# Fitting a minibinder to the helical face of UPF0235 protein ENW23_15990

A phenylalanine on a helix near the target's N-terminus stood at the centre of this site, enclosed by side chains of a four-helix, 72-residue minibinder. The target was UPF0235 protein ENW23_15990 from Verrucomicrobiota, possibly just one domain of it. All structures and binding outcomes here were computed, and none was measured.

Target sequence: MARVDGRRTFLERSFQTIATMNPAWLNPSSDFVTISIKVQPRAAQNAVRDTGGPELHVRLTAPPVDNEANVELVRFFAKLLDCPRNSIQIRRGHSSRHKVVEIRGLTPDLIVNRLLANKD

Starting binder: SEDEYEDTIRFIERLGKGNEDFVYYLLYKLRKPRIRRYLREEYGDDAEDIIELMREMLRELLRRLRRRRRQQ

This is the structural model for those sequences.
Amino acid sequence: MARVDGRRTFLERSFQTIATMNPAWLNPSSDFVTISIKVQPRAAQNAVRDTGGPELHVRLTAPPVDNEANVELVRFFAKLLDCPRNSIQIRRGHSSRHKVVEIRGLTPDLIVNRLLANKD
Amino acid sequence: SEDEYEDTIRFIERLGKGNEDFVYYLLYKLRKPRIRRYLREEYGDDAEDIIELMREMLRELLRRLRRRRRQQ
């Protein structure tokens, strides 16, 4: 029973709700956005996969040695996001497969669109 | 009505602060199973018609934003 004329508040509420349903792995802040990721090293190719869970899955070709995966991660995200590498920092988990990545200078909408564009 | 259709487009525009990327993001979200499931719970058998209407409104807003950008 969907009508535009008699159901304005329903549609406006629906748009409001879906706009606020950020991926579970994305947390906006006033100055930056953080994303929670799980890294799988030694993959055949770099890739991003959204499982719908609390962490964005990121496959990297780099071996699981400390700095190599981190450098490759920043380079990969900078390429996907079309932004300078210095806009991207690993905030937590430098030595863990579970990382929190900080991104400055991009909106949540743009980040999600660019990270997941190749999925569609 | 046309007034309510127009009011909803203006609401979406305010929600996204006039940003075209916000509109692209909502179009992307309307394809996602989690979002479509939410809309099915809200609208029942009407959900697919509602999704199509929402997409039309988003496309119309996108057209308006592109026109204004070119005129500035």
């Amino acid at each position: 029973m969907a009508r535009v004329d008699g159901r304005r508040t329903f549609l406006e509420r629906s748009f409001q709700t879906i706009a606020t349903m950020n991926p579970a792995w994305l947390n906006p802040s006033s100055d930056f956005v953080t994303i929670s990721i799980k890294v799988q090293p030694r993959a055949a190719q770099n890739a991003v996969r959204d499982t719908g869970g609390p962490e964005l899955h990121v496959r990297l070709t780099a071996p699981p040695v400390d700095n190599e995966a981190n450098v490759e991660l920043v380079r990969f995200f900078a390429k996907l996001l079309d932004c300078p590498r210095n806009s991207i920092q690993i905030r937590r988990g430098h030595s863990s497969r579970h990382k929190v990545v900080e991104i400055r200078g991009l909106t949540p909408d743009l980040i999600v669109n660019r990270l997941l564009a190749n999925k569609d | 009505s046309e007034d309510e259709y127009e009011d909803t487009i203006r609401f979406i525009e305010r929600l996204g602060k006039g940003n075209e990327d916000f509109v692209y993001y909502l179009l992307y979200k309307l394809r996602k199973p989690r979002i479509r499931r939410y809309l099915r719970e809200e609208y029942g058998d009407d959900a697919e018609d509602i999704i199509e209407l929402m997409r039309e409104m988003l496309r119309e807003l996108l057209r308006r934003l592109r026109r204004r950008r070119r005129q500035q």

That phenylalanine, target F15, met binder T8, I12, L15, M54 and L58. Binder helix 3 ran along target T17, I18 and M21, while helix 2 reached across to target D109, V112 and L116. Each variant was built on and compared with the parent sequence, meaning the best design up to that point. Edits always refer to binder positions.

## The rim of the site

Y24R ranked level with the parent sequence. Neither tyrosine nor arginine made a lasting contact from this helix 2 position, which probably explains the indifference.

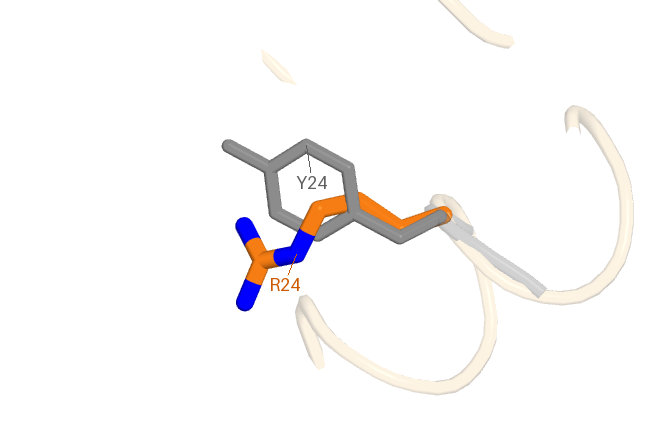
Y24R, with no target residue near enough to draw; close-ups show the old side chain in gray, the new in orange and target residues in blue. Throughout, dashed lines are the polar contacts of just the one model drawn; only those that persist from model to model count as bonds in the text.

D7R also left predicted binding about unchanged. In helix 1, the aspartate had formed a salt bridge with target R8, and the arginine rested against that same residue despite their like charges. The salt bridge apparently contributed little.

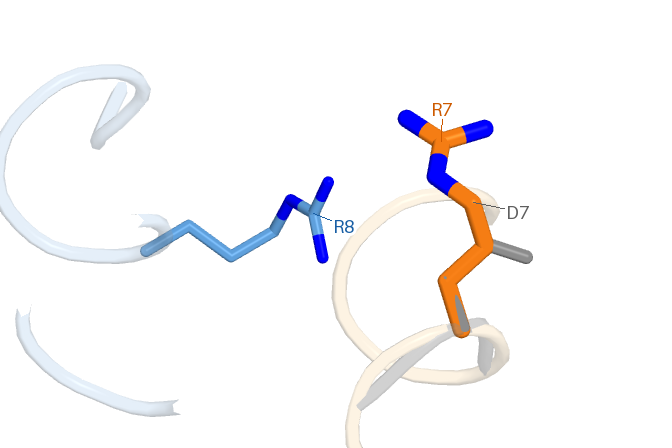
D7R beside target R8.

Y5F/K32Q/R34Q scored about the same as the parent sequence. Position 5 stayed clear of the target, and binder Q32, in a loop, only brushed target D50 and G52. Binder R34 had leaned on target M21, whereas Q34 skimmed the stretch from M21 to A24.

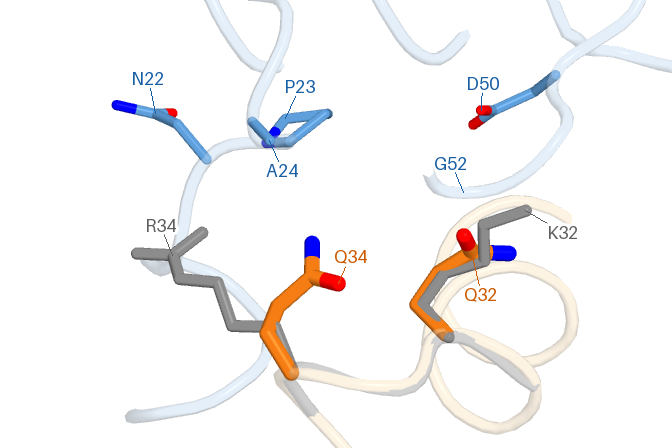
R34Q and K32Q near target N22, P23, A24, D50 and G52.

I50T made no clear difference to the ranking. The helix 4 isoleucine had only grazed target L11, and threonine grazed target R7 and L11, so there was probably little hydrophobic contact to lose.

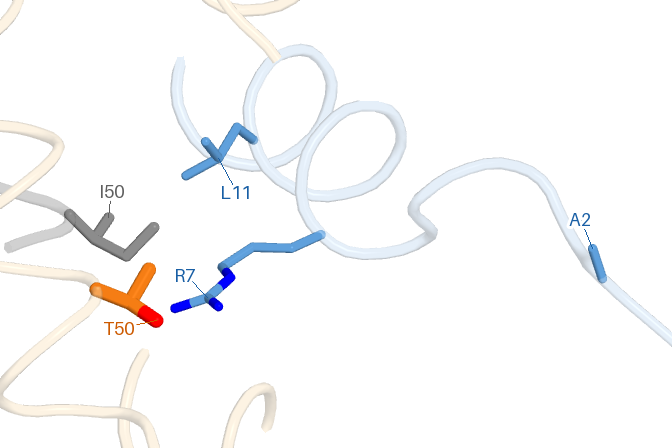
I50T with target A2, R7 and L11.

E4Y/E42A/L53W was neither a better nor a poorer predicted binder. Position 4 remained marginal, and alanine removed the salt bridge from binder E42 to target R13. Binder W53 lay against target L11 more fully than leucine had. These changes may have been minor or may have cancelled. None of the edits so far was kept.

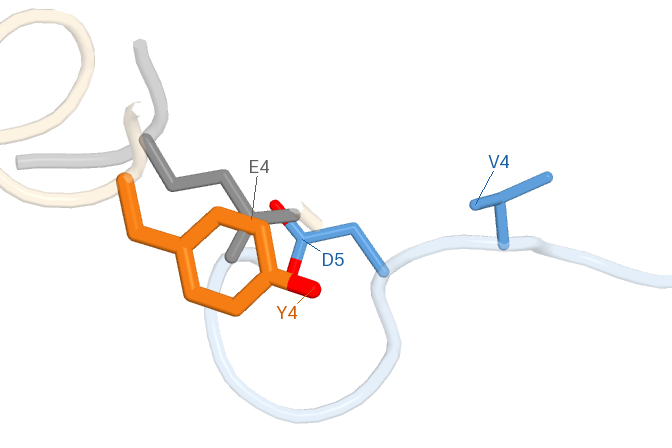
E4Y near target V4 and D5.

## Binder helix 2 and its flanking loops

N19A/L26S/K32L/L39Y ranked worse and was dropped. It could not be placed reliably on the target, so its contacts were unknown. In the parent sequence, binder N19 and K32 had no stable partners, L39 just reached target S14, and L26 covered target I18 and A19. Putting a small polar serine over that hydrophobic patch was a plausible cause, though it was not tested alone.

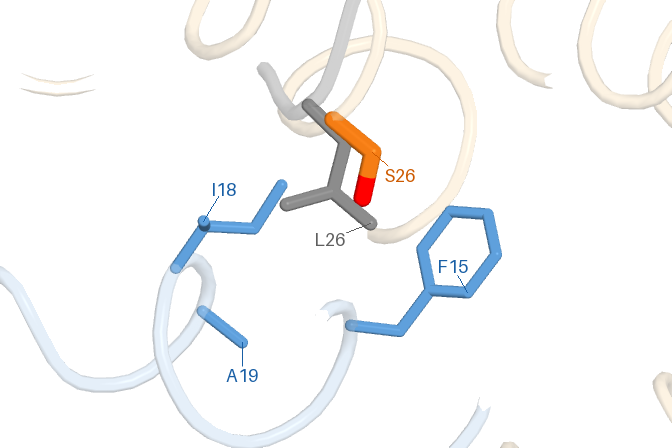
L26S superimposed on the parent sequence's pose, with target F15, I18 and A19.

D7R/L15E/K29M/K32Q scored far above the parent sequence and replaced it. Binder K29 had hydrogen-bonded to the backbone of target I18 and M21, while M29 nestled against target I18, M21, N22 and P23. Binder R7 now formed a salt bridge with target E12. Binder E15 gave up leucine's packing on target F15 and only brushed Q16, and Q32 stayed peripheral.

Elsewhere, binder Y28 gained contact with target P23 and the backbone of binder D21 hydrogen-bonded to target N113, although binder L26 and L30 left target I18. A flexible, uncharged methionine may suit this largely nonpolar corner better than lysine. Still, no edit could take sole credit, and D7R had been neutral alone.

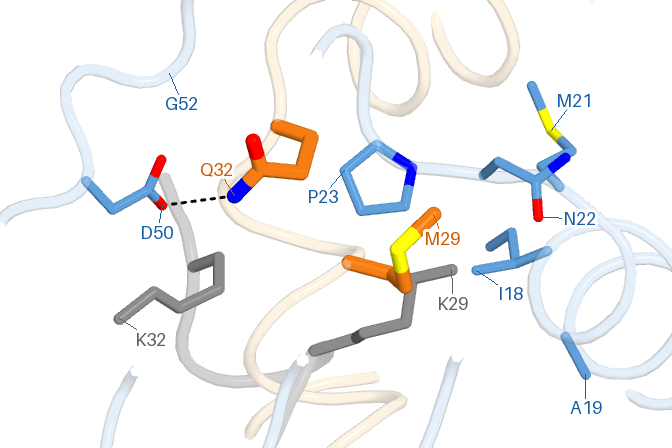
K29M and K32Q with target I18, A19, M21, N22, P23, D50 and G52.

D21E ranked alongside the new parent sequence and was not adopted. The hydrogen bond to target N113 persisted, as expected for a bond made by the binder's backbone.

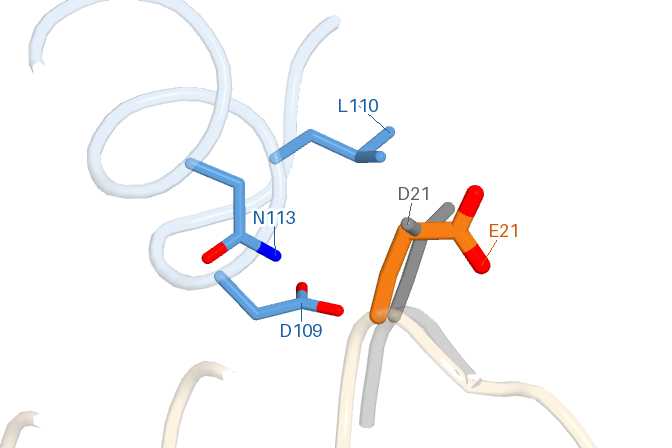
D21E near target D109, L110 and N113.

## Binder helix 3 along the target helix

E4D/F11Y/I35Y/I50V was a poorer predicted binder. The shorter binder D4 loosened its contact with target R8 and T9, as V50 did with target L11, while Y11 kept phenylalanine's partners. Binder Y35 retained isoleucine's contacts with target I18 and M21, adding T17 and a hydrogen bond to the S14 backbone. However, binder Y38 lost its packing on target I18, and L26 lost target F15. The larger ring may have crowded its neighbours, and the edits were discarded.

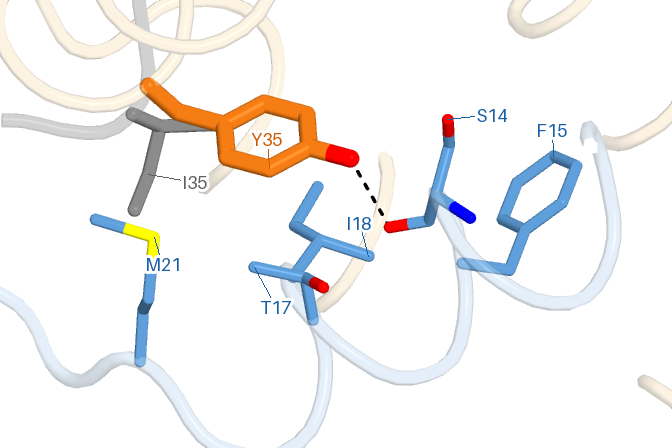
I35Y among target S14, F15, T17, I18 and M21.

Y25Q/R34L/Y38W/L58E scored far below the parent sequence and gave no trustworthy pose. Binder Y25 had bridged target A19, D109 and V112 while hydrogen-bonding to the M21 backbone. Binder R34 had bonded to the target N22 backbone, Y38 had covered target T17 and I18, and L58 had touched target F15. Losing the bridging ring or placing a charge beside F15 could each have been costly.

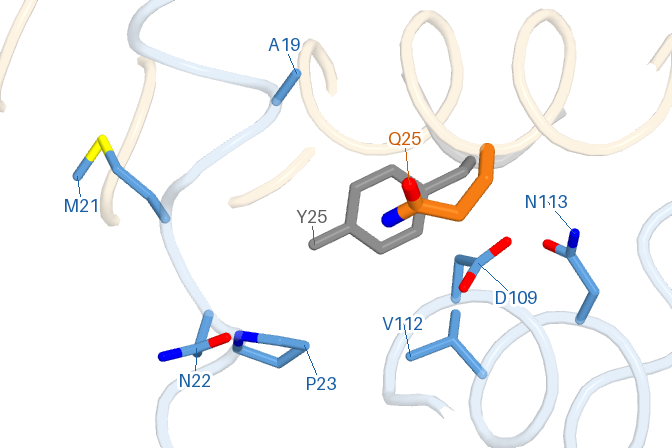
Y25Q superimposed on the parent sequence's pose, with target A19, M21, D109, V112 and their neighbours.

I12L/R34N/M57I was predicted to strengthen binding and became the parent sequence. Binder L12 stayed on target F15. Binder N34 kept arginine's hydrogen bond to the target N22 backbone with a shorter, neutral side chain, but no longer lay on A24. Binder I57 only skimmed target L11 and F15, where methionine had rested on L11. Meanwhile binder L26 regained target I18, and L53 met target L11. Better fit around the helix may explain the gain, which belonged to the edits as a group.

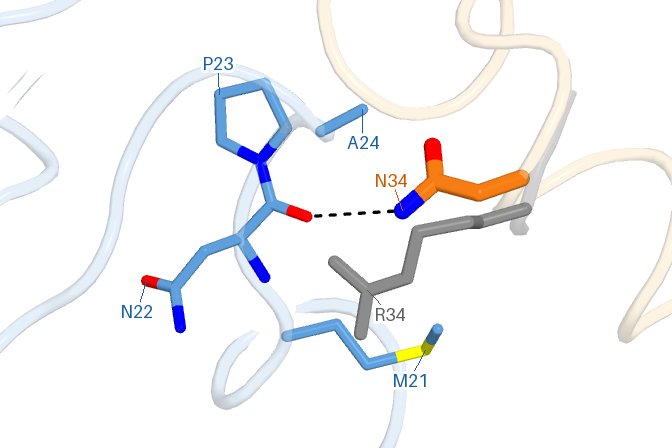
R34N beside target M21, N22, P23 and A24.

F11I/Y24F/P33F/Y38E ranked worse and was set aside. Binder I11 held target E12 but lost Q16, and F33 made weaker contact with target G52 than proline had. Binder F24 picked up target A117. Binder E38 kept only target M21 from tyrosine's span of T17, I18 and M21. Glutamate is a poor cover for such a surface, so it was a reasonable suspect among these edits.

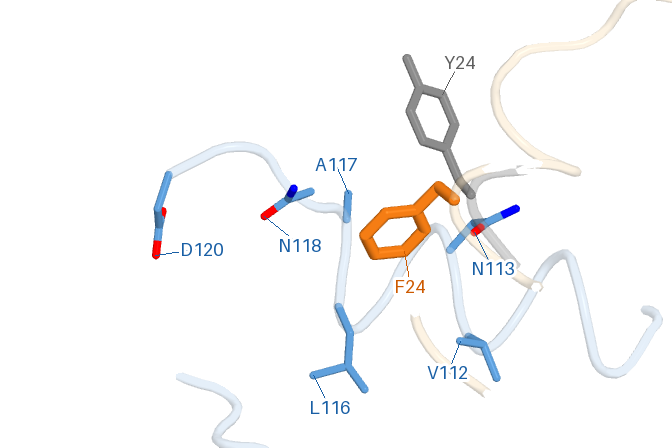
Y24F near target V112, N113, L116, A117, N118 and D120.

## Facing the target's C-terminal helix

Y24R, tried on the updated parent sequence, scored about level and was not retained. Arginine settled against target N113, whereas tyrosine had only brushed N113, N118 and D120. The closer contact brought no predicted benefit.

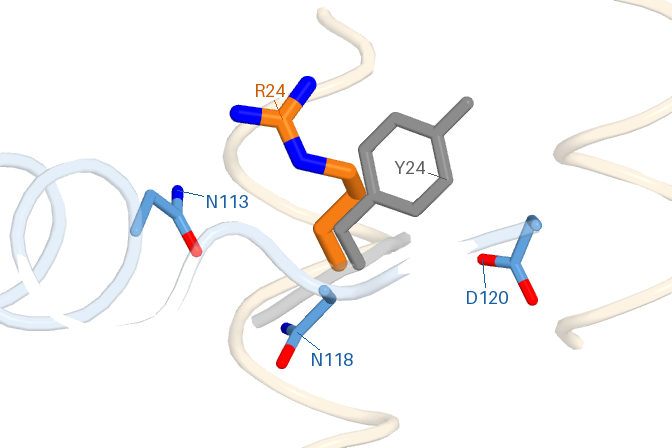
Y24R with target N113, N118 and D120.

R7K/E15K/Y24W/Y25F was a far poorer predicted binder, with no dependable pose. In the parent sequence, binder positions 7, 15 and 24 made only glancing contacts. Binder Y25 lay on target D109 and V112 and hydrogen-bonded to the M21 backbone. Phenylalanine lacks the hydroxyl for that bond, a possible reason for the drop, but the charge reversal at 15 or the bulk at 24 could also have contributed.

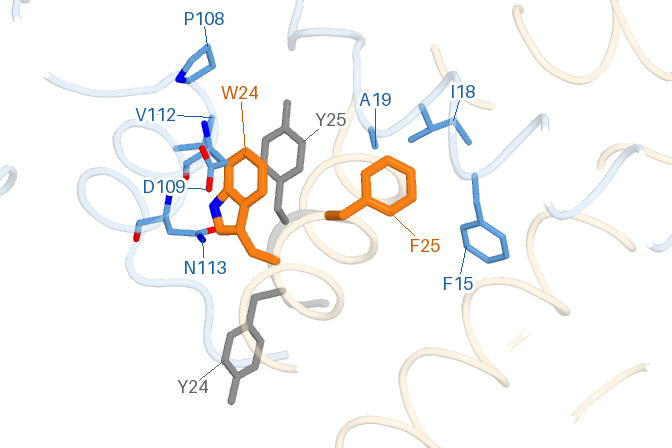
Y25F and Y24W superimposed on the parent sequence's pose, with target F15, I18, A19, P108, D109, V112 and N113.

## Around target I18 and M21

I35V ranked better and was carried forward. Valine touched target I18 and M21 just as isoleucine had. Around it, binder M54 gained target I18, N34 gained target M21 and R7 gained target E12, while M29 left target I18 and L53 loosened on target L11. As a lone edit, it showed that one carbon fewer was favored here, perhaps because the neighbours could settle closer.

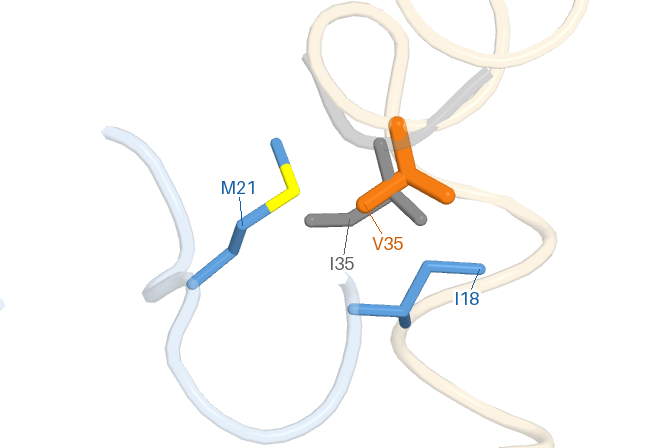
I35V against target I18 and M21.

Y24R/Y38W/E42Q left the ranking essentially unchanged and was not kept. Binder W38 covered target S14, T17 and I18 as tyrosine had, Q42 rested on target F10, and position 24 stayed marginal. Tryptophan's acceptance here suggested that Y38W had not been the main problem in the earlier variant containing it.

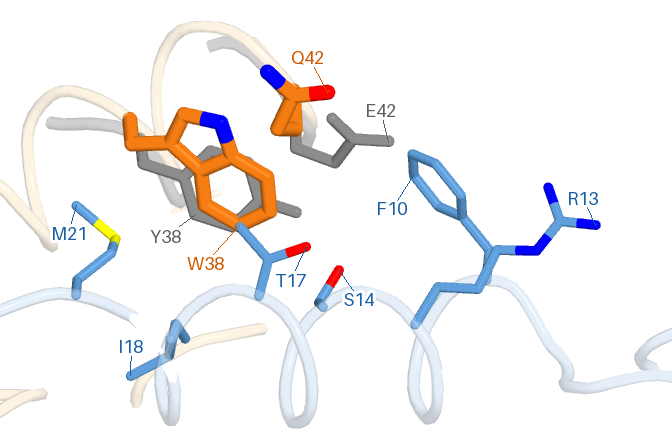
Y38W and E42Q along target F10, R13, S14, T17, I18 and M21.

R7D/F11Y/M29K/N34Q was predicted to weaken binding greatly and was dropped. Binder D7 lost arginine's salt bridge to target E12 and its hydrogen bond to the target R7 backbone. Binder K29 touched target I18 and bonded to the M21 backbone, but gave up methionine's packing along M21, N22 and P23. Binder Y11 and Q34 kept their predecessors' contacts. Helix 2 also lost the hydrogen bonds from binder D21 and Y25. The reversions at 7 and 29 were the likeliest causes, though they could not be separated.

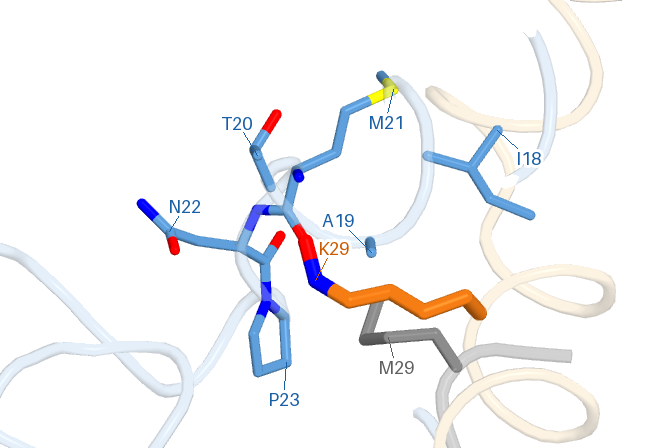
M29K beside target I18, A19, T20, M21, N22 and P23.

N34F/L53I/M54P scored below the parent sequence. Binder F34 stayed on target M21 but lost the hydrogen bond to the N22 backbone, and position 53 remained marginal. Binder M54 had spanned target L11, S14, F15 and I18, whereas proline reached only L11 and F15 and may also have distorted helix 4. These edits were not kept.

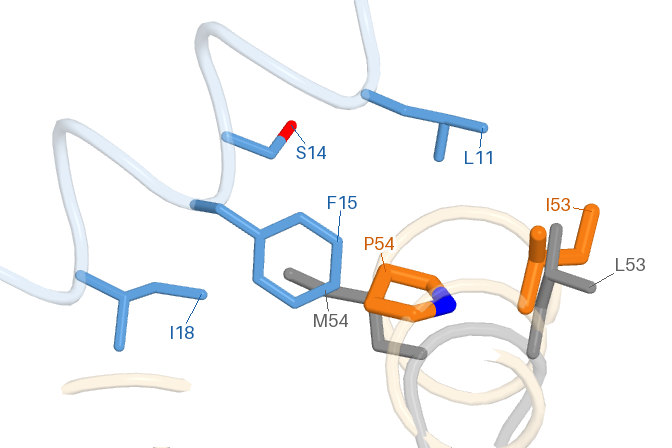
M54P and L53I with target L11, S14, F15 and I18.

## What this target wants from a binder

The best design overall carried D7R/I12L/L15E/K29M/K32Q/R34N/I35V/M57I. It ranked far better than the start, and its interface was predicted with confidence.

Final binder: SEDEYERTIRFLEREGKGNEDFVYYLLYMLRQPNVRRYLREEYGDDAEDIIELMREILRELLRRLRRRRRQQ

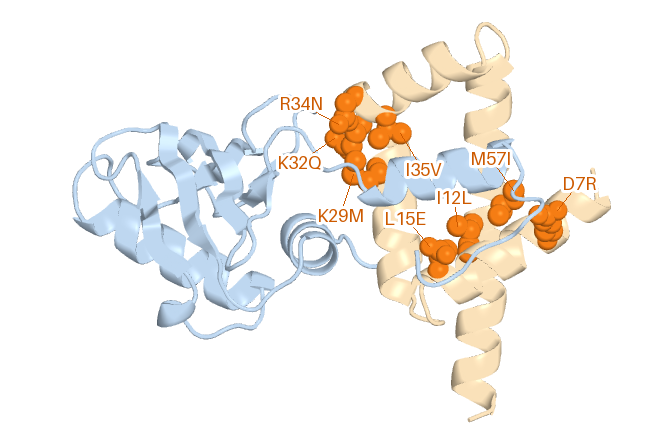
The whole final complex, with the target in pale blue, the binder in pale orange and side chains that differ from the start as orange spheres.

The predictions favored a mostly hydrophobic cover over target F15 and I18, supplied by binder L12, L26, V35, L39, M54, I57 and L58. Position 35 did best with a small branched side chain, the only gain traced to a single edit. Position 38 accepted either tyrosine or tryptophan along the target helix.

At the loop from target M21 to P23, the favored arrangement had methionine at binder 29, with Y25 and N34 hydrogen-bonding to the target backbone. Binder Y25 and Y28 extended the interface to target V112, and R7 paired with target E12. Rim positions 21, 24 and 42 tolerated substitution with no predicted gain.

The changes to avoid were inferred from variants with several edits, so each remains a suspect only. They were polar or charged side chains at binder 26, 38 or 58 in place of the nonpolar or aromatic ones, loss of the tyrosine at 25, a bulky ring at 34 or 35, proline at 54, and a joint return to aspartate at 7 and lysine at 29.